Editing an antibody against a bacterial WYL domain protein

The target, a bacterial WYL domain-containing protein or one domain of it: MNPAICQAIRERRILAFTYDGHPRIVEPHCYGLTRTGKEAIRCYQTGGSGVRPDATPWHLMTVSKMIGLQILEDSFSTSRPGYKRGDEHMTTIFEQL

The starting antibody Fv: VH: DVQLQESGPSLVKPSQTLSLTCSVTGDSITNLDWSWIRKFPGNRLEYMGYVFREGTKLYNPSLKSRISITRDTSKNQYYLDLNSVTTEDTATYYCANLDGDYWGQGTLVTVSA VL: DIVLTQSPATLSVTPGNSVSLSCRASQSIDTLVHWYQQKSHESPRLLIKAASTLVSGIPSRFSGSGSGTDFTLSINSVETEDFGMYFCQQYYTLFFTFGGGTKLEIK

Structure prediction before any mutation:
Amino acid sequence: MNPAICQAIRERRILAFTYDGHPRIVEPHCYGLTRTGKEAIRCYQTGGSGVRPDATPWHLMTVSKMIGLQILEDSFSTSRPGYKRGDEHMTTIFEQL
Amino acid sequence: DVQLQESGPSLVKPSQTLSLTCSVTGDSITNLDWSWIRKFPGNRLEYMGYVFREGTKLYNPSLKSRISITRDTSKNQYYLDLNSVTTEDTATYYCANLDGDYWGQGTLVTVSA
Amino acid sequence: DIVLTQSPATLSVTPGNSVSLSCRASQSIDTLVHWYQQKSHESPRLLIKAASTLVSGIPSRFSGSGSGTDFTLSINSVETEDFGMYFCQQYYTLFFTFGGGTKLEIK
Repeated sequence: MNPAICQAIRERRILAFTYDGHPRIVEPHCYGLTRTGKEAIRCYQTGGSGVRPDATPWHLMTVSKMIGLQILEDSFSTSRPGYKRGDEHMTTIFEQL
Repeated sequence: DVQLQESGPSLVKPSQTLSLTCSVTGDSITNLDWSWIRKFPGNRLEYMGYVFREGTKLYNPSLKSRISITRDTSKNQYYLDLNSVTTEDTATYYCANLDGDYWGQGTLVTVSA
Repeated sequence: DIVLTQSPATLSVTPGNSVSLSCRASQSIDTLVHWYQQKSHESPRLLIKAASTLVSGIPSRFSGSGSGTDFTLSINSVETEDFGMYFCQQYYTLFFTFGGGTKLEIK
């Protein structure tokens, strides 16, 4: 569990990292453990690559696969449409919007 | 189809602010991510910073608080401001999208007393 | 910062011959490298994405290879329009960085 990620969600800070070979700029919404015991973030992508034009900008991304994770000074104001608290893919939630 | 063009002064005095505009045609600047890049004498290229499609910015730490990148979606333009310039900021300045598919023609800016 | 070291700095070649340009990264960057060409008084042009993927419209005499720290751009049978600068660029992490370039010139 990374307390800095929890803090970033509480403050609604933008995250930047590389994931599956693509630079990603995301709004983190929920951070917790999945059913397989991996730490993951439910996030909404607002920049970078790796999203097809007709695909959802929502991702469930494994923290251990994030390369060069940065917590930016930029913030976002509200959760994105379609977000629901109590993410059903997580067995433990460390922090959420 | 997407085209970028830099504009601004070619000569700036030390301690002044270098201000450049990138004009984008062929797509909305809200659909892609954008960068400013400069090429120094001697052919060294450096990313200066980014502005992403929803407005998030990321600046090169080497430029610290001297740099600002902004945009005007109604004009389909994004901007570079570099404060307190020195002769070491003499370079050709390019705008480009993040993925490197589209580049402006470049504009040489000389910093000289 | 991730440093990319390109060698040689200058490469002289007779048209029709083949060349290889080297890019070495200061740490493993998987295959997350692009190659650009820049001719005099022009903007950079993207040639190769992700170490080995040829960009649409780029002649097939260009190819890229490598992973980890060592990357190669190859030009099979160099043509006169190929002379100019070549840069590698990593996108493994923000901020992206470029190599110092290789100048390809006529022998």

Numbering runs sequentially along each chain. H: and L: mark the antibody's heavy and light chains, and unprefixed residues are the target's. Structures and binding changes all come from computer prediction, with nothing measured in the lab.

The site spans strands and adjoining loops. The heavy chain covers Ile25, Asp74 and the stretch from Thr46 to Gly48, while the light chain meets Thr18, Gly21, Pro23, Ile67 and Gln70. Each mutant is built on the best design so far, the incumbent, and compared with it.

Combining H:Phe52 to Gln, H:Glu54 to Met and L:Leu32 to Phe is predicted to weaken binding greatly. The mutant has no reliable pose, so its contacts are unknown. It gives up a ring that lay against Ile25 and Gly47 and a salt bridge to Arg80, and adds bulk beside Gly21.

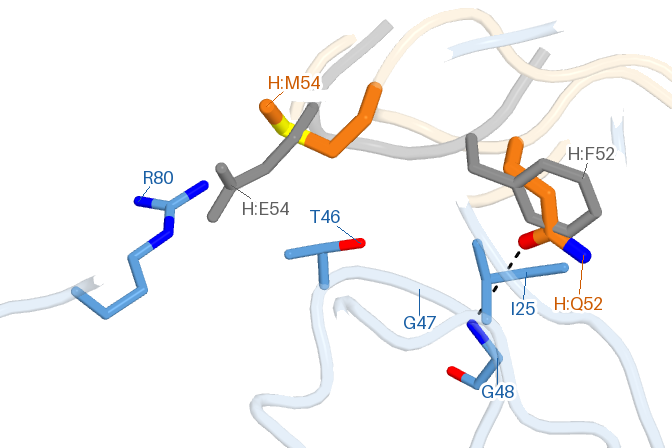
H:Phe52 to Gln and H:Glu54 to Met near Ile25, Gly47 and Arg80, with old side chains gray, new ones orange and target residues blue. Here and below, any dashes link polar atoms that lie close in one sampled model; only those that persist from model to model count as bonds in the text.

In silico, H:Asp33 to Ser, H:Phe52 to Trp and H:Glu54 to Thr should lower affinity sharply. Again no trustworthy pose emerges. H:Asp33 had hydrogen-bonded to the Gly48 backbone, which a shorter serine may not reach, but any of the edits could be responsible.

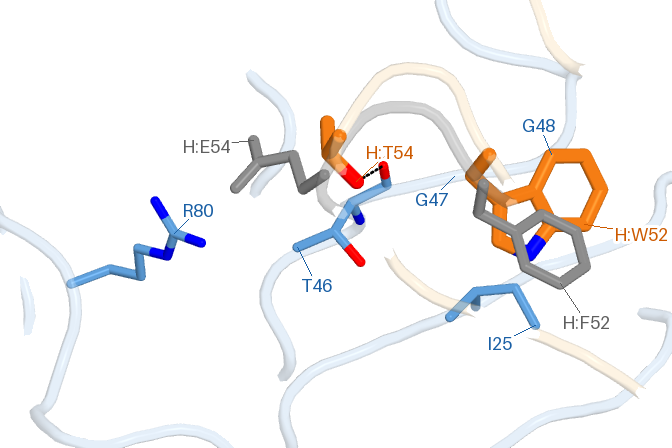
H:Phe52 to Trp and H:Glu54 to Thr beside Ile25, Thr46 and Arg80.

Grafting H:Asp33 to Glu, L:Tyr91 to Phe and L:Tyr92 to Asn onto the incumbent greatly loosens its predicted grip, leaving its placement uncertain. L:Tyr91 only grazed the target, but L:Tyr92 rested on Ile67, and asparagine offers less nonpolar surface. Glutamate keeps the charge at H:33 but may be too long for the Gly48 bond.

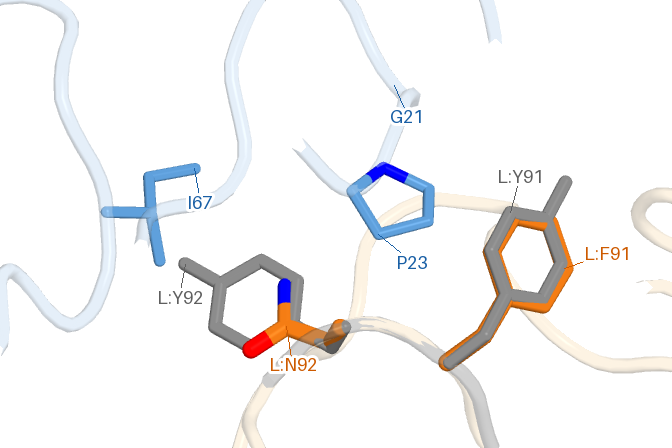
L:Tyr92 to Asn and L:Tyr91 to Phe, overlaid on the earlier pose near Gly21, Pro23 and Ile67.

With L:Thr93 to Val and L:Phe95 to Val, the computed verdict is a likely tighter binder. Threonine only brushed Ile67, whereas valine, with a methyl replacing the hydroxyl, nestles against it. H:Leu58 also gains contact with Leu72. Neither residue at L:95 steadily touches the target, so L:93 is the more visible explanation, though it is not isolated. This mutant becomes the incumbent.

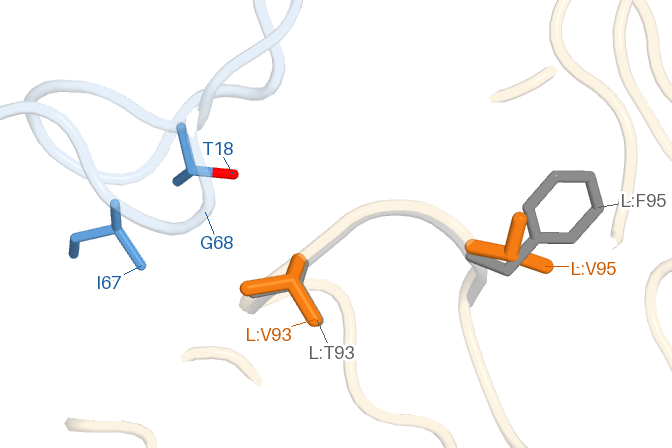
L:Thr93 to Val and L:Phe95 to Val, shown with Thr18, Ile67 and Gly68.

One would expect the mutant carrying H:Arg53 to Asn, L:Tyr91 to Asn and L:Val93 to Leu to bind far more weakly. Arginine lay along Thr46 and Gly47 and hydrogen-bonded to the Gly48 backbone, while the shorter asparagine loses that bond and scarcely reaches the strand. L:91 stays peripheral and leucine still meets Ile67, which points toward H:53.

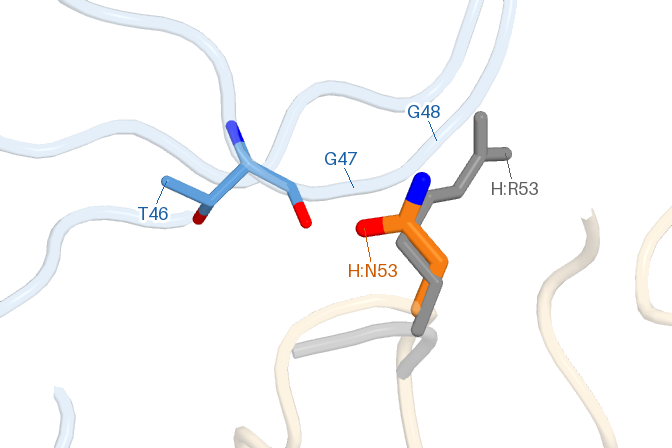
H:Arg53 to Asn beside Thr46, Gly47 and Gly48.

Together, H:Leu58 to Phe, L:Leu32 to Tyr and L:Phe96 to Tyr weaken predicted binding. H:Phe58 adds Gln70 to its Leu72 contact, and L:Tyr32 reaches Thr18 and hydrogen-bonds to the Gly21 backbone. But L:Tyr96 largely lets go of Pro23, perhaps because its hydroxyl suits that nonpolar ring poorly. Extra contacts do not guarantee a better design.

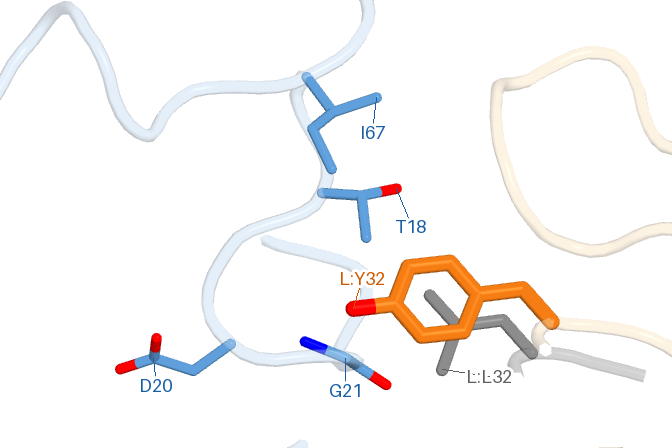
L:Leu32 to Tyr among Thr18, Asp20, Gly21 and Ile67.

In silico, H:Thr56 to Ile with L:Leu94 to Arg should cut affinity severely. No dependable pose results. Threonine sat among Ile14, Ile25 and Asp74, where isoleucine might be crowded. L:Leu94 bonded to Gln70 through its backbone, which arginine could also do, so the old contacts leave the cause open.

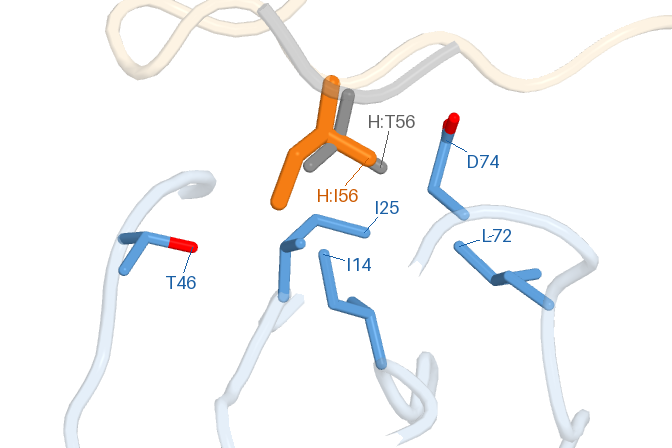
H:Thr56 to Ile, overlaid on the earlier pose near Ile14, Ile25 and Asp74.

Adding H:Glu54 to Arg and L:Val93 to Gly loosens the modelled grip drastically. Arginine escapes glutamate's repulsion from Glu27 and lies against Tyr44, Thr46 and Pro57, but forfeits the Arg80 salt bridge. Glycine has no side chain to offer Ile67, and H:Arg53 slips off Gly47.

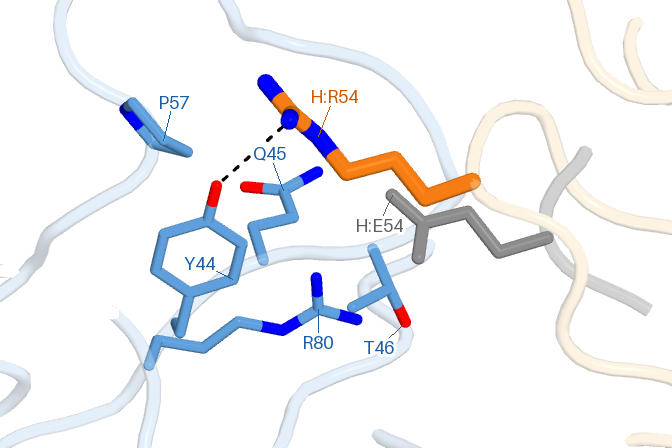
H:Glu54 to Arg with Tyr44, Thr46, Pro57 and Arg80.

For H:Phe52 to Val, L:Tyr91 to Arg and L:Leu94 to Asn, the prediction is a much looser binder. Valine keeps the Ile25 contact and adds Gly47, and L:91 remains marginal. However, L:Asn94 loses the backbone bond to Gln70, and H:Arg53 leaves Gly47. A side-chain edit can apparently disturb a backbone bond, perhaps by shifting its loop.

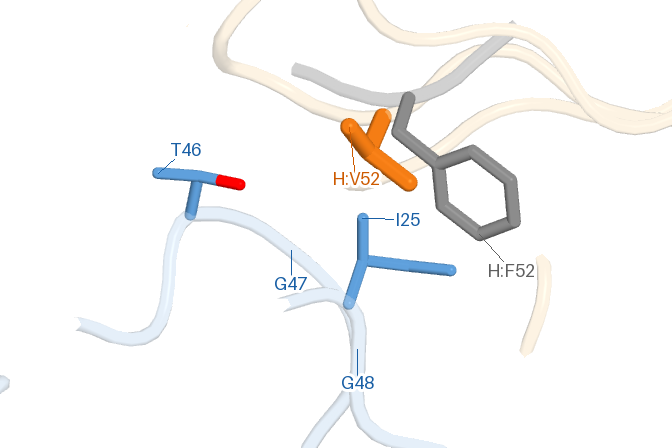
H:Phe52 to Val near Ile25, Thr46 and Gly47.

One would expect H:Leu98 to Met, H:Asp99 to Ala and L:Tyr91 to Ser to leave binding about as tight as before. All of them start at the fringe. Methionine settles onto Pro23, alanine drops a faint contact with Ser49, and serine just skims Thr18. H:Arg53 loses Gly47 here too, so that loss alone probably does not explain the earlier drops. The incumbent stays.

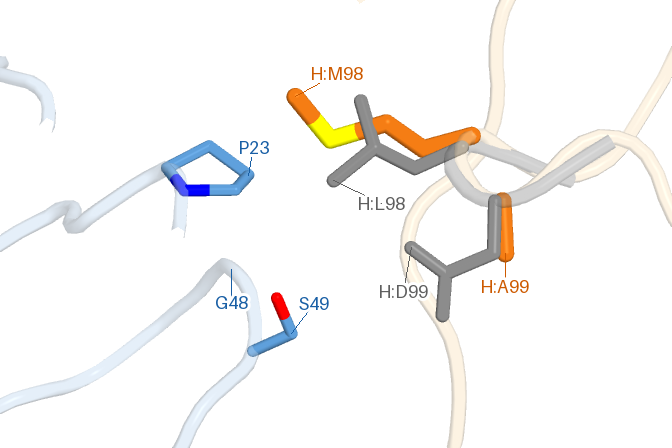
H:Leu98 to Met and H:Asp99 to Ala near Pro23, Gly48 and Ser49.

The combination of H:Thr56 to Phe, H:Leu58 to Pro and L:Tyr92 to Phe weakens computed binding substantially. H:Phe56 extends to Leu72, but proline abandons that residue, and H:Lys57, between them, loses its backbone bond to Asp74. Bulk or proline's rigidity may distort this stretch. L:Phe92 keeps Ile67 but loses the backbone bond to Thr18.

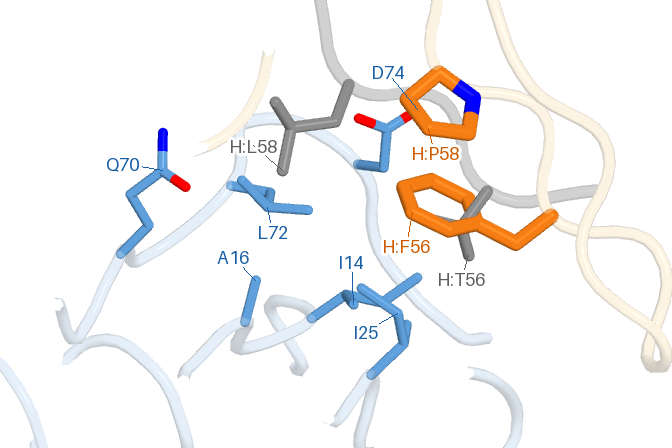
H:Thr56 to Phe and H:Leu58 to Pro facing Ile14, Ile25, Leu72 and Asp74.

In silico, H:Asp33 to Ile, L:Leu32 to Lys and L:Leu94 to Arg should reduce affinity steeply. The complex cannot be modelled with confidence. Isoleucine's side chain cannot hydrogen-bond to Gly48 as aspartate did, and the other edits put positive charges where leucines met Gly21 and Gln70.

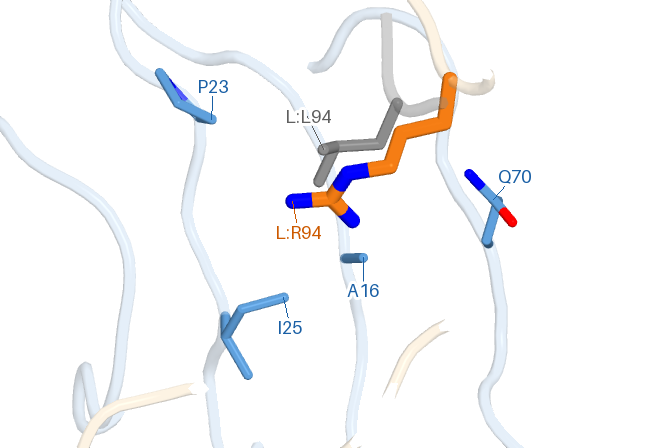
L:Leu94 to Arg, overlaid on the earlier pose near Ala16, Pro23, Ile25 and Gln70.

Grafting on L:Val93 to Gly and L:Phe96 to Tyr greatly slackens the predicted grip. The firm contacts with Ile67 and Pro23 both fade, as they did before with these residues. The heavy chain seems to shift too: H:Phe52 picks up Pro23 and Gly48, while H:Asp33 loses its hold on Gly47 and Gly48.

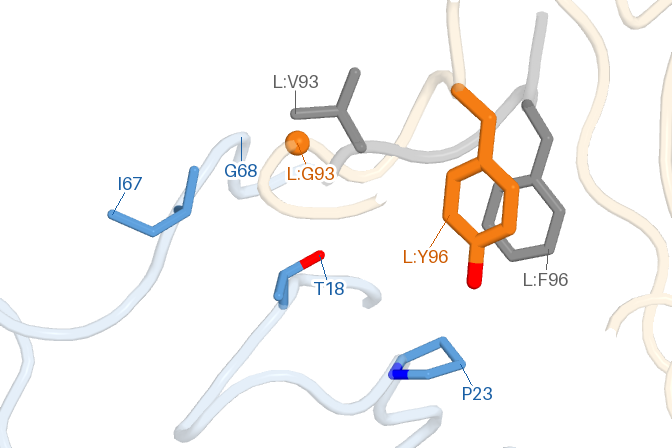
L:Val93 to Gly and L:Phe96 to Tyr beside Thr18, Pro23, Ile67 and Gly68.

With H:Glu54 to Gly, H:Thr56 to Ala and L:Phe96 to Trp, the computed verdict is a likely tighter binder. Glycine gives up the Arg80 salt bridge, but sheds the repulsion from Glu27 and forms a backbone-to-backbone hydrogen bond with Thr46. Its flexibility may allow what methionine, threonine and arginine could not. Alanine leaves Ile25 but keeps Ile14 and Asp74, H:Lys57 gains a salt bridge to Asp74, and tryptophan lies on Pro23. The edits share the credit, and this mutant becomes the incumbent.

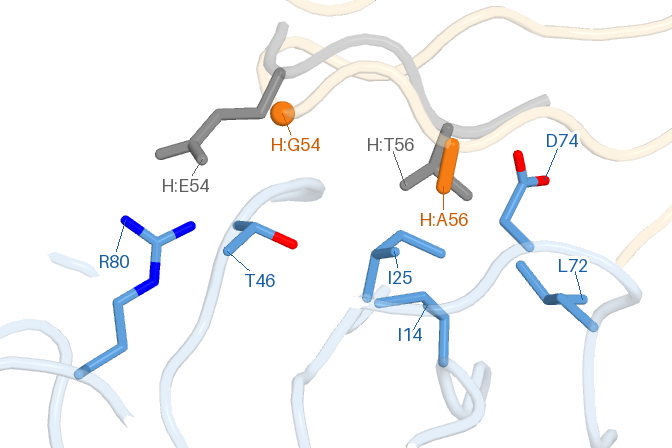
H:Thr56 to Ala and H:Glu54 to Gly with Ile14, Thr46, Asp74 and Arg80.

One would expect the mutant with H:Ala56 to Thr, L:Val93 to Thr and L:Trp96 to Tyr to bind more weakly. H:Thr56 regains Ile25, but the H:Lys57 salt bridge disappears, hinting that alanine leaves room for it. L:Thr93 only brushes Gly68, where valine now rests, and tyrosine again makes little contact with Pro23.

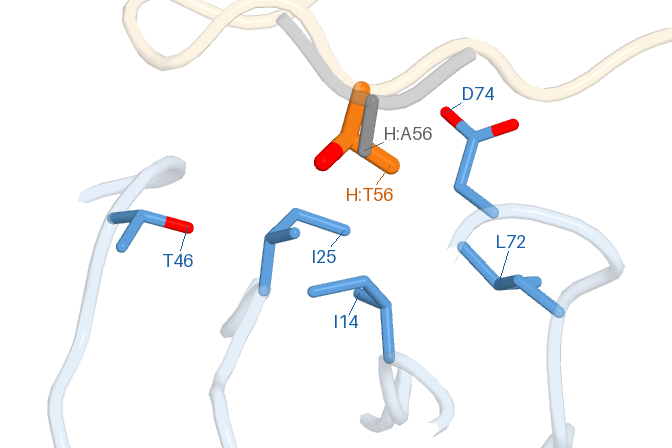
H:Ala56 to Thr among Ile14, Ile25, Leu72 and Asp74.

The best design overall carries H:Glu54 to Gly, H:Thr56 to Ala, L:Thr93 to Val, L:Phe95 to Val and L:Phe96 to Trp. It has a confidently modelled interface and is predicted to bind far better than the start.

Its sequence: VH: DVQLQESGPSLVKPSQTLSLTCSVTGDSITNLDWSWIRKFPGNRLEYMGYVFRGGAKLYNPSLKSRISITRDTSKNQYYLDLNSVTTEDTATYYCANLDGDYWGQGTLVTVSA VL: DIVLTQSPATLSVTPGNSVSLSCRASQSIDTLVHWYQQKSHESPRLLIKAASTLVSGIPSRFSGSGSGTDFTLSINSVETEDFGMYFCQQYYVLVWTFGGGTKLEIK

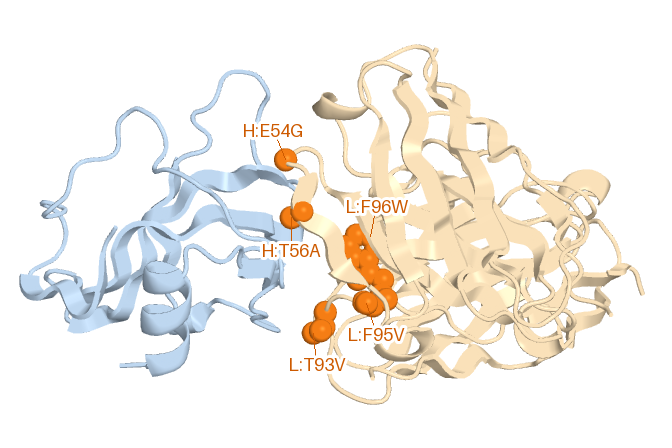
The whole final complex, with the target pale blue, the binder pale orange and side chains that differ from the start as orange spheres.

What does this target want? The predictions favor a close fit to its backbone from Thr46 to Gly48, with aspartate at H:33, arginine at H:53 and glycine at H:54. They favor a small residue at H:56 and a lysine at H:57 to pair with Asp74. Nonpolar patches get nonpolar partners: H:Phe52 on Ile25, H:Leu58 on Leu72, L:Val93 by Ile67 and Gly68, and tryptophan or phenylalanine at L:96 on Pro23. L:Tyr92 and L:Leu94 supply backbone bonds to Thr18 and Gln70, while L:91, H:98 and H:99 look more forgiving.

The predictions disfavor replacing H:Asp33, bulk at H:56, proline at H:58, glycine at L:93, arginine at L:94 and tyrosine at L:96. Since every mutant combines edits, these preferences are inferences, firmest where the same pattern recurs.